Changing a minibinder for a nucleoid-associated protein

The target is a nucleoid-associated protein from Planctomycetota.

Target sequence: MFKGLGNLGNIASMMGSLQSLPQKIEELNERMKSERVTGSSPCGRVSVTMNGAGQVESVQIEEGLQGSESEQAVMEATNEAGASAKELFASSIRDMTSEMDLNLPGMDGILSSLTGR

Starting binder sequence: MDFLELIFSFFLQVVILAAALAQGEYERARRLNARESDRLMRDNDRLLERARERGDDELVEAYEELRRQMRRIFDYLDEKLDQ

Every binding verdict here comes from a prediction, and the structures too are computed rather than measured.

Does the binder variant Arg28Leu + Lys80Tyr outperform the starting design, our first baseline? No, it is predicted to underperform. Binder Arg28, on the second helix, has no consistent target contact, while Lys80, on the third, forms a salt bridge with target Glu26. The candidate cannot be placed reliably on the target. Losing that charge pair is a plausible cause, though neither change is tested alone.

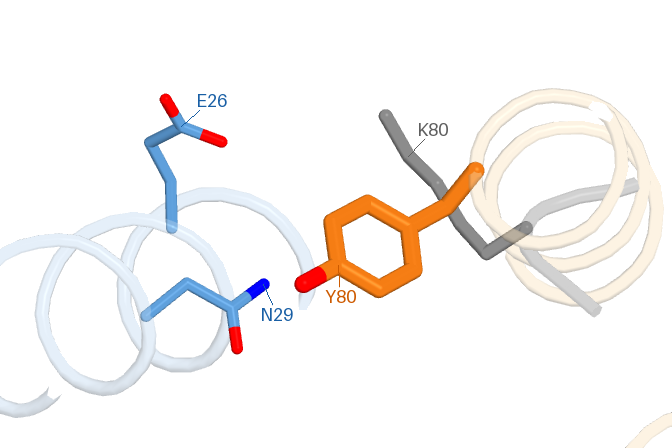
Lys80Tyr beside target Glu26 and Asn29, with the old side chain in gray, the new one in orange and target residues in blue. Throughout, dashed lines are the polar contacts of just the one model drawn; the text counts only contacts that most of the models share.

What does Ala62Gln + Leu77Val do to binding? It improves predicted binding. On the binder's third helix, Gln62 grazes target Ile11 and Met15, where alanine had no lasting contact, while Val77 gives up leucine's faint touch on target Ile25. On the first helix, binder Ala22 gains contact with target Leu28 and Met32 and a backbone hydrogen bond to target Asn29, so the benefit may come from how the whole binder settles. Both changes enter the baseline.

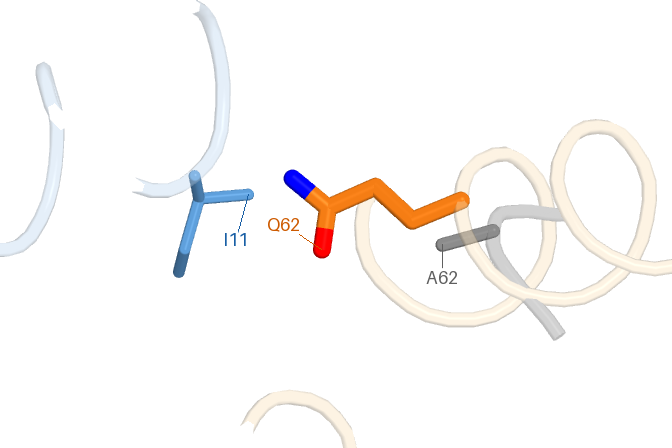
Ala62Gln with target Ile11.

Is binding increased, decreased or unchanged by Ile73Phe? The prediction is a decrease, so isoleucine stays. Binder Ile73 rests against target Leu21 and Pro22, and the ring trades Pro22 for target Ile25. Binder Phe11, Ala18 and Ala22 also lose their contacts with target Ser17, Ile25 and Leu28, respectively. Extra bulk on the third helix may be unseating the first.

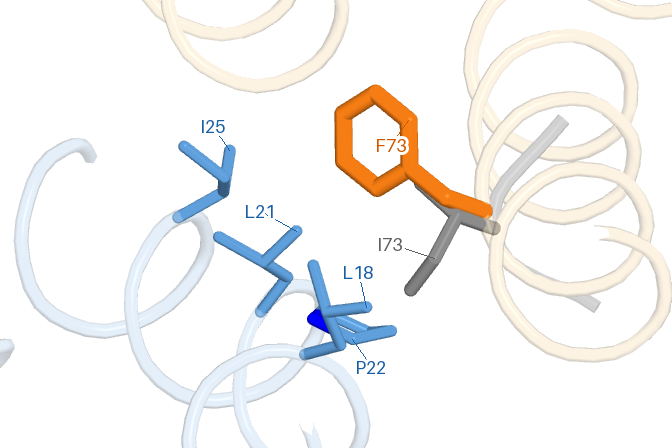
Ile73Phe among target Leu18, Leu21, Pro22 and Ile25.

How does Leu12Phe + Leu21Asp bind compared with the baseline? It is predicted to bind far more weakly and is dropped. In the baseline, binder Leu12 lies against target Ile110, and binder Leu21 brushes target Ile25 and Asn29. No dependable complex emerges for the candidate. The larger ring may crowd its neighbors, or aspartate may bring a charge too near a hydrophobic surface.

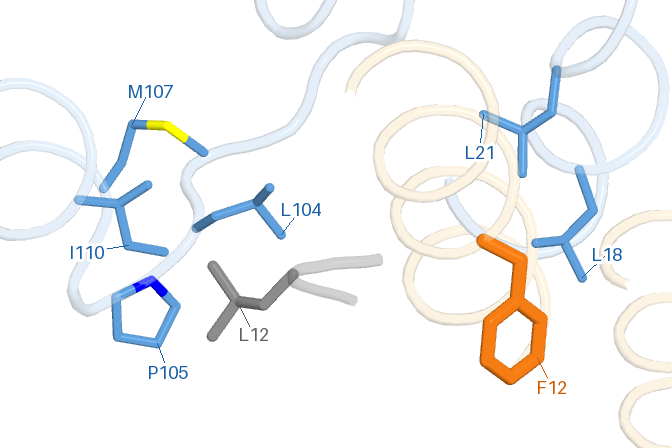
Leu12Phe, overlaid on the baseline's pose, near target Leu104, Met107 and Ile110.

Does Phe11Leu + Val15Ile outperform the baseline? No, they are predicted to perform alike, and the baseline stands. Binder Leu11 keeps target Met14, Leu18 and Leu102 but loses the ring's reach to Ser17, Leu21 and Leu104. Binder position 15 switches from target Met107 to Thr97, and binder Phe10 loses target Leu21. Either these hydrophobic swaps are both tolerated or their effects cancel.

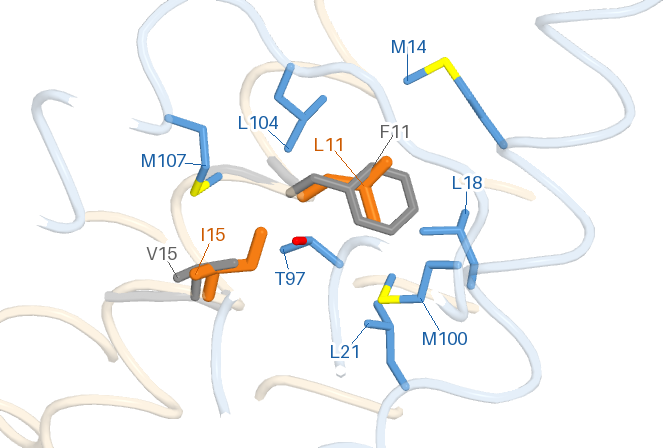
Phe11Leu + Val15Ile with target Met14, Leu18, Thr97 and Met107.

What does Ala22Phe + Gln23Met do to binding? It severely impairs predicted binding, so neither change is kept. Binder Ala22 fits against target Leu28 and Met32, with its backbone bonded to target Asn29, while binder Gln23 leans on target Phe89. The candidate's placement is too uncertain to read contacts from, but a ring may simply not fit where a methyl group does.

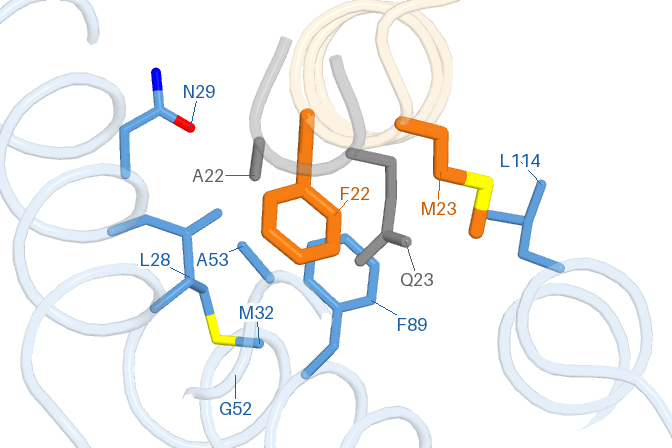
Ala22Phe + Gln23Met near target Leu28, Asn29, Met32 and Phe89.

Does Val15Leu + Ile73Trp increase binding, decrease it or leave it unchanged? Predicted binding decreases sharply, and the pair is discarded. Binder Val15 meets target Met107 and binder Ile73 meets target Leu21 and Pro22, but their replacements yield no trustworthy complex. Since phenylalanine also fares poorly at 73, the still larger tryptophan is a reasonable suspect, though Leu15 may contribute.

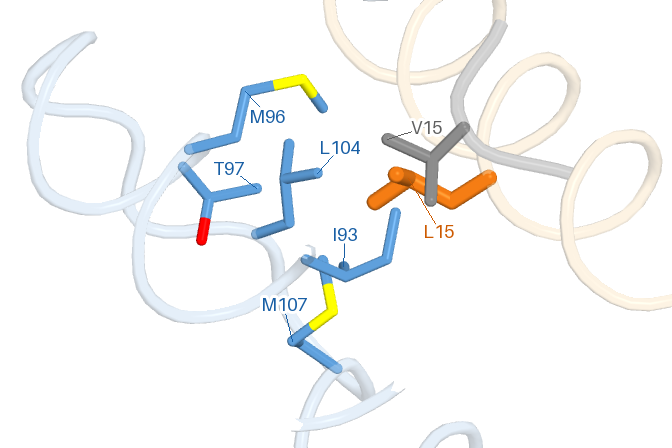
Val15Leu among target Ile93, Met96, Thr97 and Met107.

How does Phe3Trp + Leu4Tyr compare with the baseline? It is expected to bind much more weakly and is set aside. At the start of the first helix, binder Phe3 covers target Ile11 and Met15, and binder Leu4 touches target Met14. Both replacements add bulk and a polar group, which may suit this oily patch poorly. Without a reliable bound structure, that remains a guess.

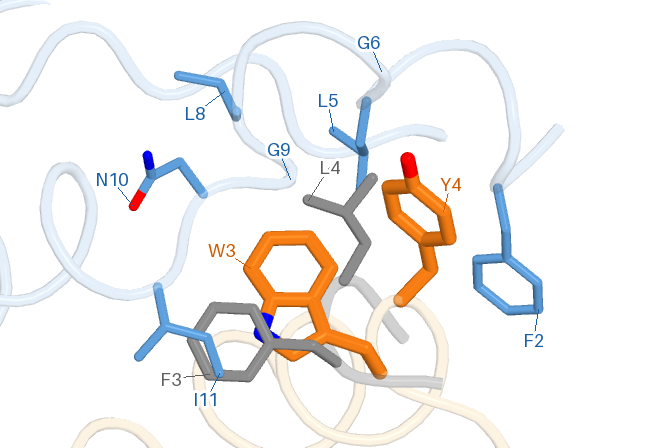
Phe3Trp + Leu4Tyr near target Phe2, Leu5, Leu8 and Ile11.

Does Gln69Leu + Tyr76Phe outperform the baseline? Yes, it is predicted to bind better. Binder Gln69 touches target Leu18, whereas leucine also reaches target Met15 and Gln19. Binder Phe76 keeps a ring against target Pro22 and Ile25 and still touches Glu26, without tyrosine's hydrogen bond. Among other gains and losses, binder Leu66 picks up target Met15 and binder Arg72 loses a hydrogen bond to the backbone of target Gln19. Broader hydrophobic packing seems to outweigh the lost bonds, and both changes are carried forward.

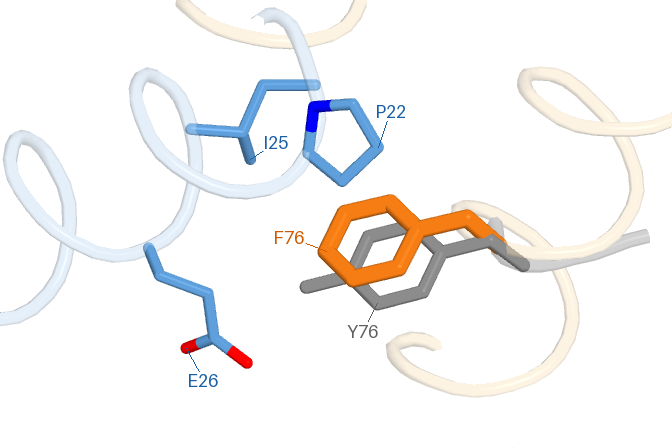
Tyr76Phe with target Pro22, Ile25 and Glu26.

What effect does Glu58Val + Arg72Gln have on binding? Essentially none is predicted, so the baseline stays. Binder Glu58 only skims target Leu8, as binder Arg72 does target Gln19, and neither replacement holds a contact. Binder Ala22 gains target Phe89 and binder Ile73 gains target Leu21, without evident benefit. The changed positions appear peripheral in this design.

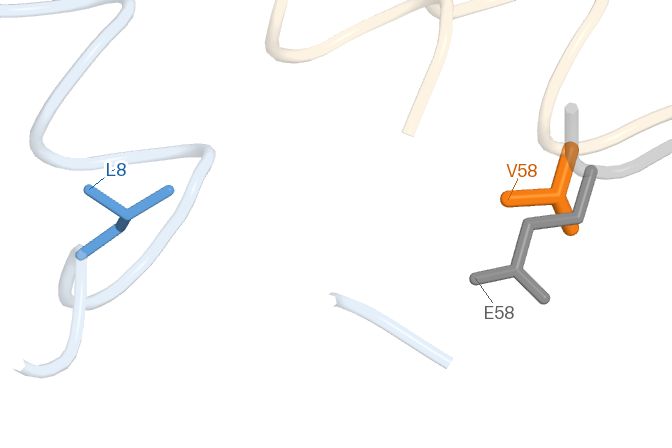
Glu58Val with target Leu8.

Is binding increased, decreased or unchanged with Val15Ile + Gln23Ala? It is greatly decreased in the prediction, and both are dropped. Binder position 15 shifts from target Thr97 to Ile93, while Ala23 loses glutamine's contact with target Phe89. Neighbors rearrange too, with binder Phe10 leaving target Leu18 and binder Ile16 leaving target Leu114. Val15Ile appears earlier in a neutral pair, so suspicion leans toward Gln23Ala, although the baseline has since changed.

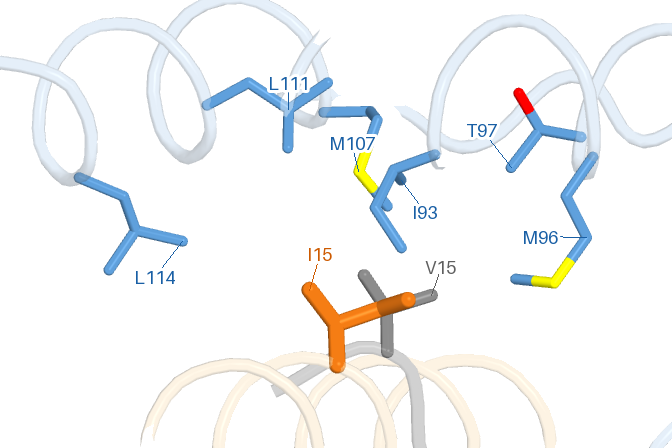
Val15Ile among target Ile93, Thr97, Met107 and Leu114.

How does Leu12Glu bind compared with the baseline? It is predicted to bind more tightly and becomes the new baseline. Binder Glu12 lies against target Ile110 just as leucine does, and binder Ala22 gains target Phe89. Glutamate might pack with its carbon stem while its charge faces water, but the contacts do not clearly explain the gain.

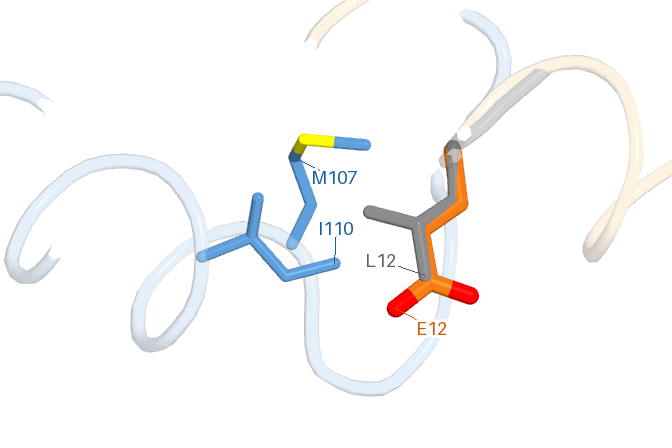
Leu12Glu beside target Met107 and Ile110.

Does Leu6Ala + Gln23Glu outperform the baseline? No, it is predicted to underperform by a wide margin and is not kept. Binder position 6 has no persistent target contact before or after. Binder Glu23 loses target Phe89 and only grazes Ala53, while binder Phe11 and Val15 lose target Met100 and Thr97, respectively. Glutamate is about glutamine's size, so its charge may be the trouble beside an aromatic ring, though Leu6Ala could affect the binder's fold.

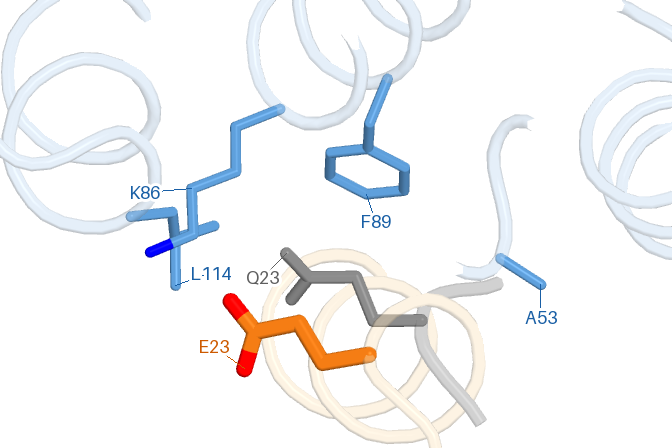
Gln23Glu near target Ala53, Lys86, Phe89 and Leu114.

What does Phe11Leu + Leu69Val do to binding? It strongly impairs predicted binding, leaving the baseline in place. Binder Leu11 retains target Leu18, Leu102 and Leu104 but loses Leu21, Met100 and Met107. Binder Val69 keeps target Met15 and Leu18 but no longer reaches Gln19, which hydrogen bonds to binder Glu65 and Arg72 instead. Because Phe11Leu is tolerated in an earlier pair, the shorter, less helix-friendly valine is the likelier cause.

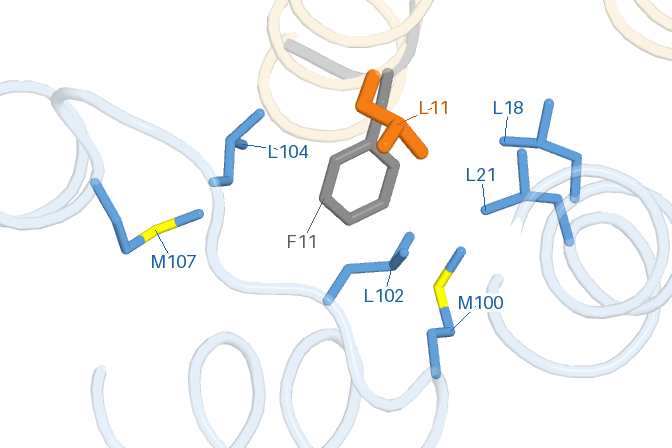
Phe11Leu among target Leu18, Leu21, Met100, Leu102, Leu104 and Met107.

Does Ala19Val + Ala22Pro raise binding, lower it or leave it alone? Predicted binding falls steeply, so both alanines stay. Binder Ala19 nestles against target Phe89 and Leu114, and binder Ala22 against target Leu28 and Phe89, with a backbone hydrogen bond to target Asn29. The candidate finds no convincing position on the target. Proline can distort a helix and valine adds branched bulk, so either could spoil this close fit.

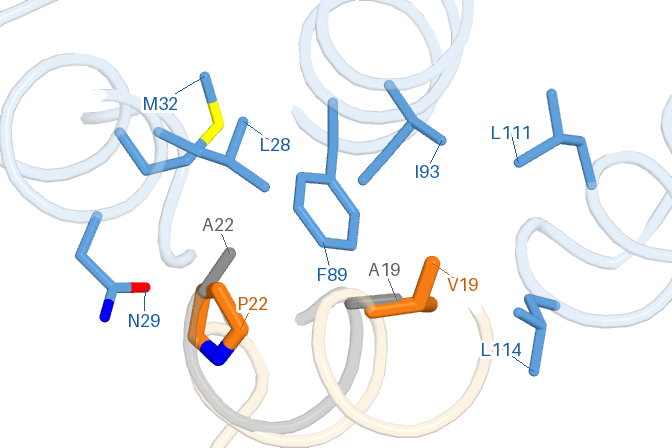
Ala19Val + Ala22Pro near target Leu28, Asn29, Phe89 and Leu114.

How does Phe10Val + Phe11Gly bind relative to the baseline? It is predicted to bind more tightly, and both changes are kept. Binder Val10 only brushes target Leu18, where the ring sat firmly. Binder Gly11 gives up broad hydrophobic packing for faint contact with target Met100, Leu102 and Leu104. Meanwhile binder Phe3, Ile7 and Val14 gain target Met15, Met14 and Ile25, respectively, and binder Ala18 loses Ile25. Removing the rings may let the helix settle better, but the local contacts alone do not explain the result.

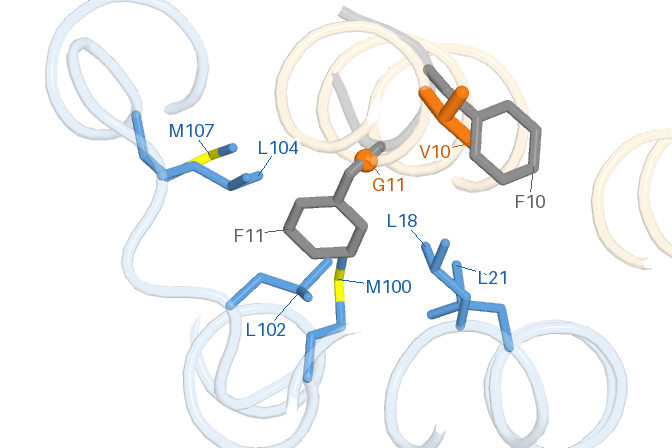
Phe10Val + Phe11Gly with target Leu18, Leu21, Met100, Leu102 and Leu104.

That candidate is the best overall, predicted to bind far better than the start and modelled with a confident interface. It carries Phe10Val + Phe11Gly + Leu12Glu + Ala62Gln + Gln69Leu + Tyr76Phe + Leu77Val.

Final binder sequence: MDFLELIFSVGEQVVILAAALAQGEYERARRLNARESDRLMRDNDRLLERARERGDDELVEQYEELRRLMRRIFDFVDEKLDQ

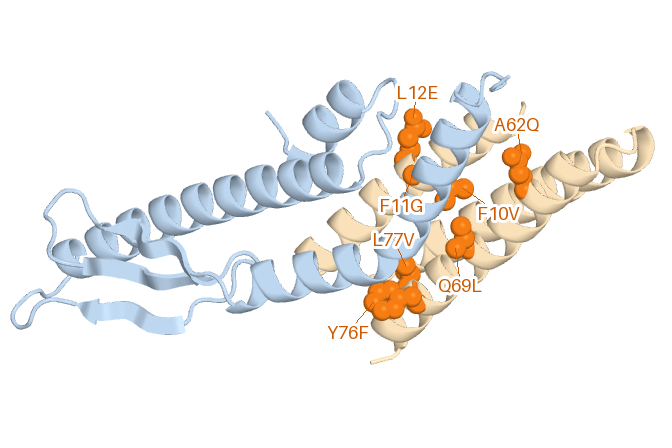
The final complex, with the target in pale blue, the binder in pale orange and side chains that differ from the start as orange spheres.

For this target, the predictions favor a largely hydrophobic face built from the binder's first and third helices. On the first, Phe3, Leu4, Ile7 and Phe8 cover the patch around target Met14 and Met15, and compact Val14 and Val15 meet target Leu21, Ile25, Ile93 and Met107. Small alanines at binder positions 19 and 22 and a neutral glutamine at 23 suit the area around target Phe89. Glutamate is preferred to leucine at binder position 12, and valine with glycine to the rings at 10 and 11.

On the third helix, the predictions favor Leu69 against target Met15, Leu18 and Gln19, Ile73 against target Leu21 and Pro22, Phe76 against target Pro22 and Ile25, and a positive Lys80 paired with target Glu26. They argue most directly against an aromatic ring at binder position 73. With less certainty, since the changes come in pairs, they also discourage enlarging binder positions 3, 4, 12, 19 or 22, putting aspartate at 21 or proline at 22, shortening Leu69, and replacing Gln23 or Lys80.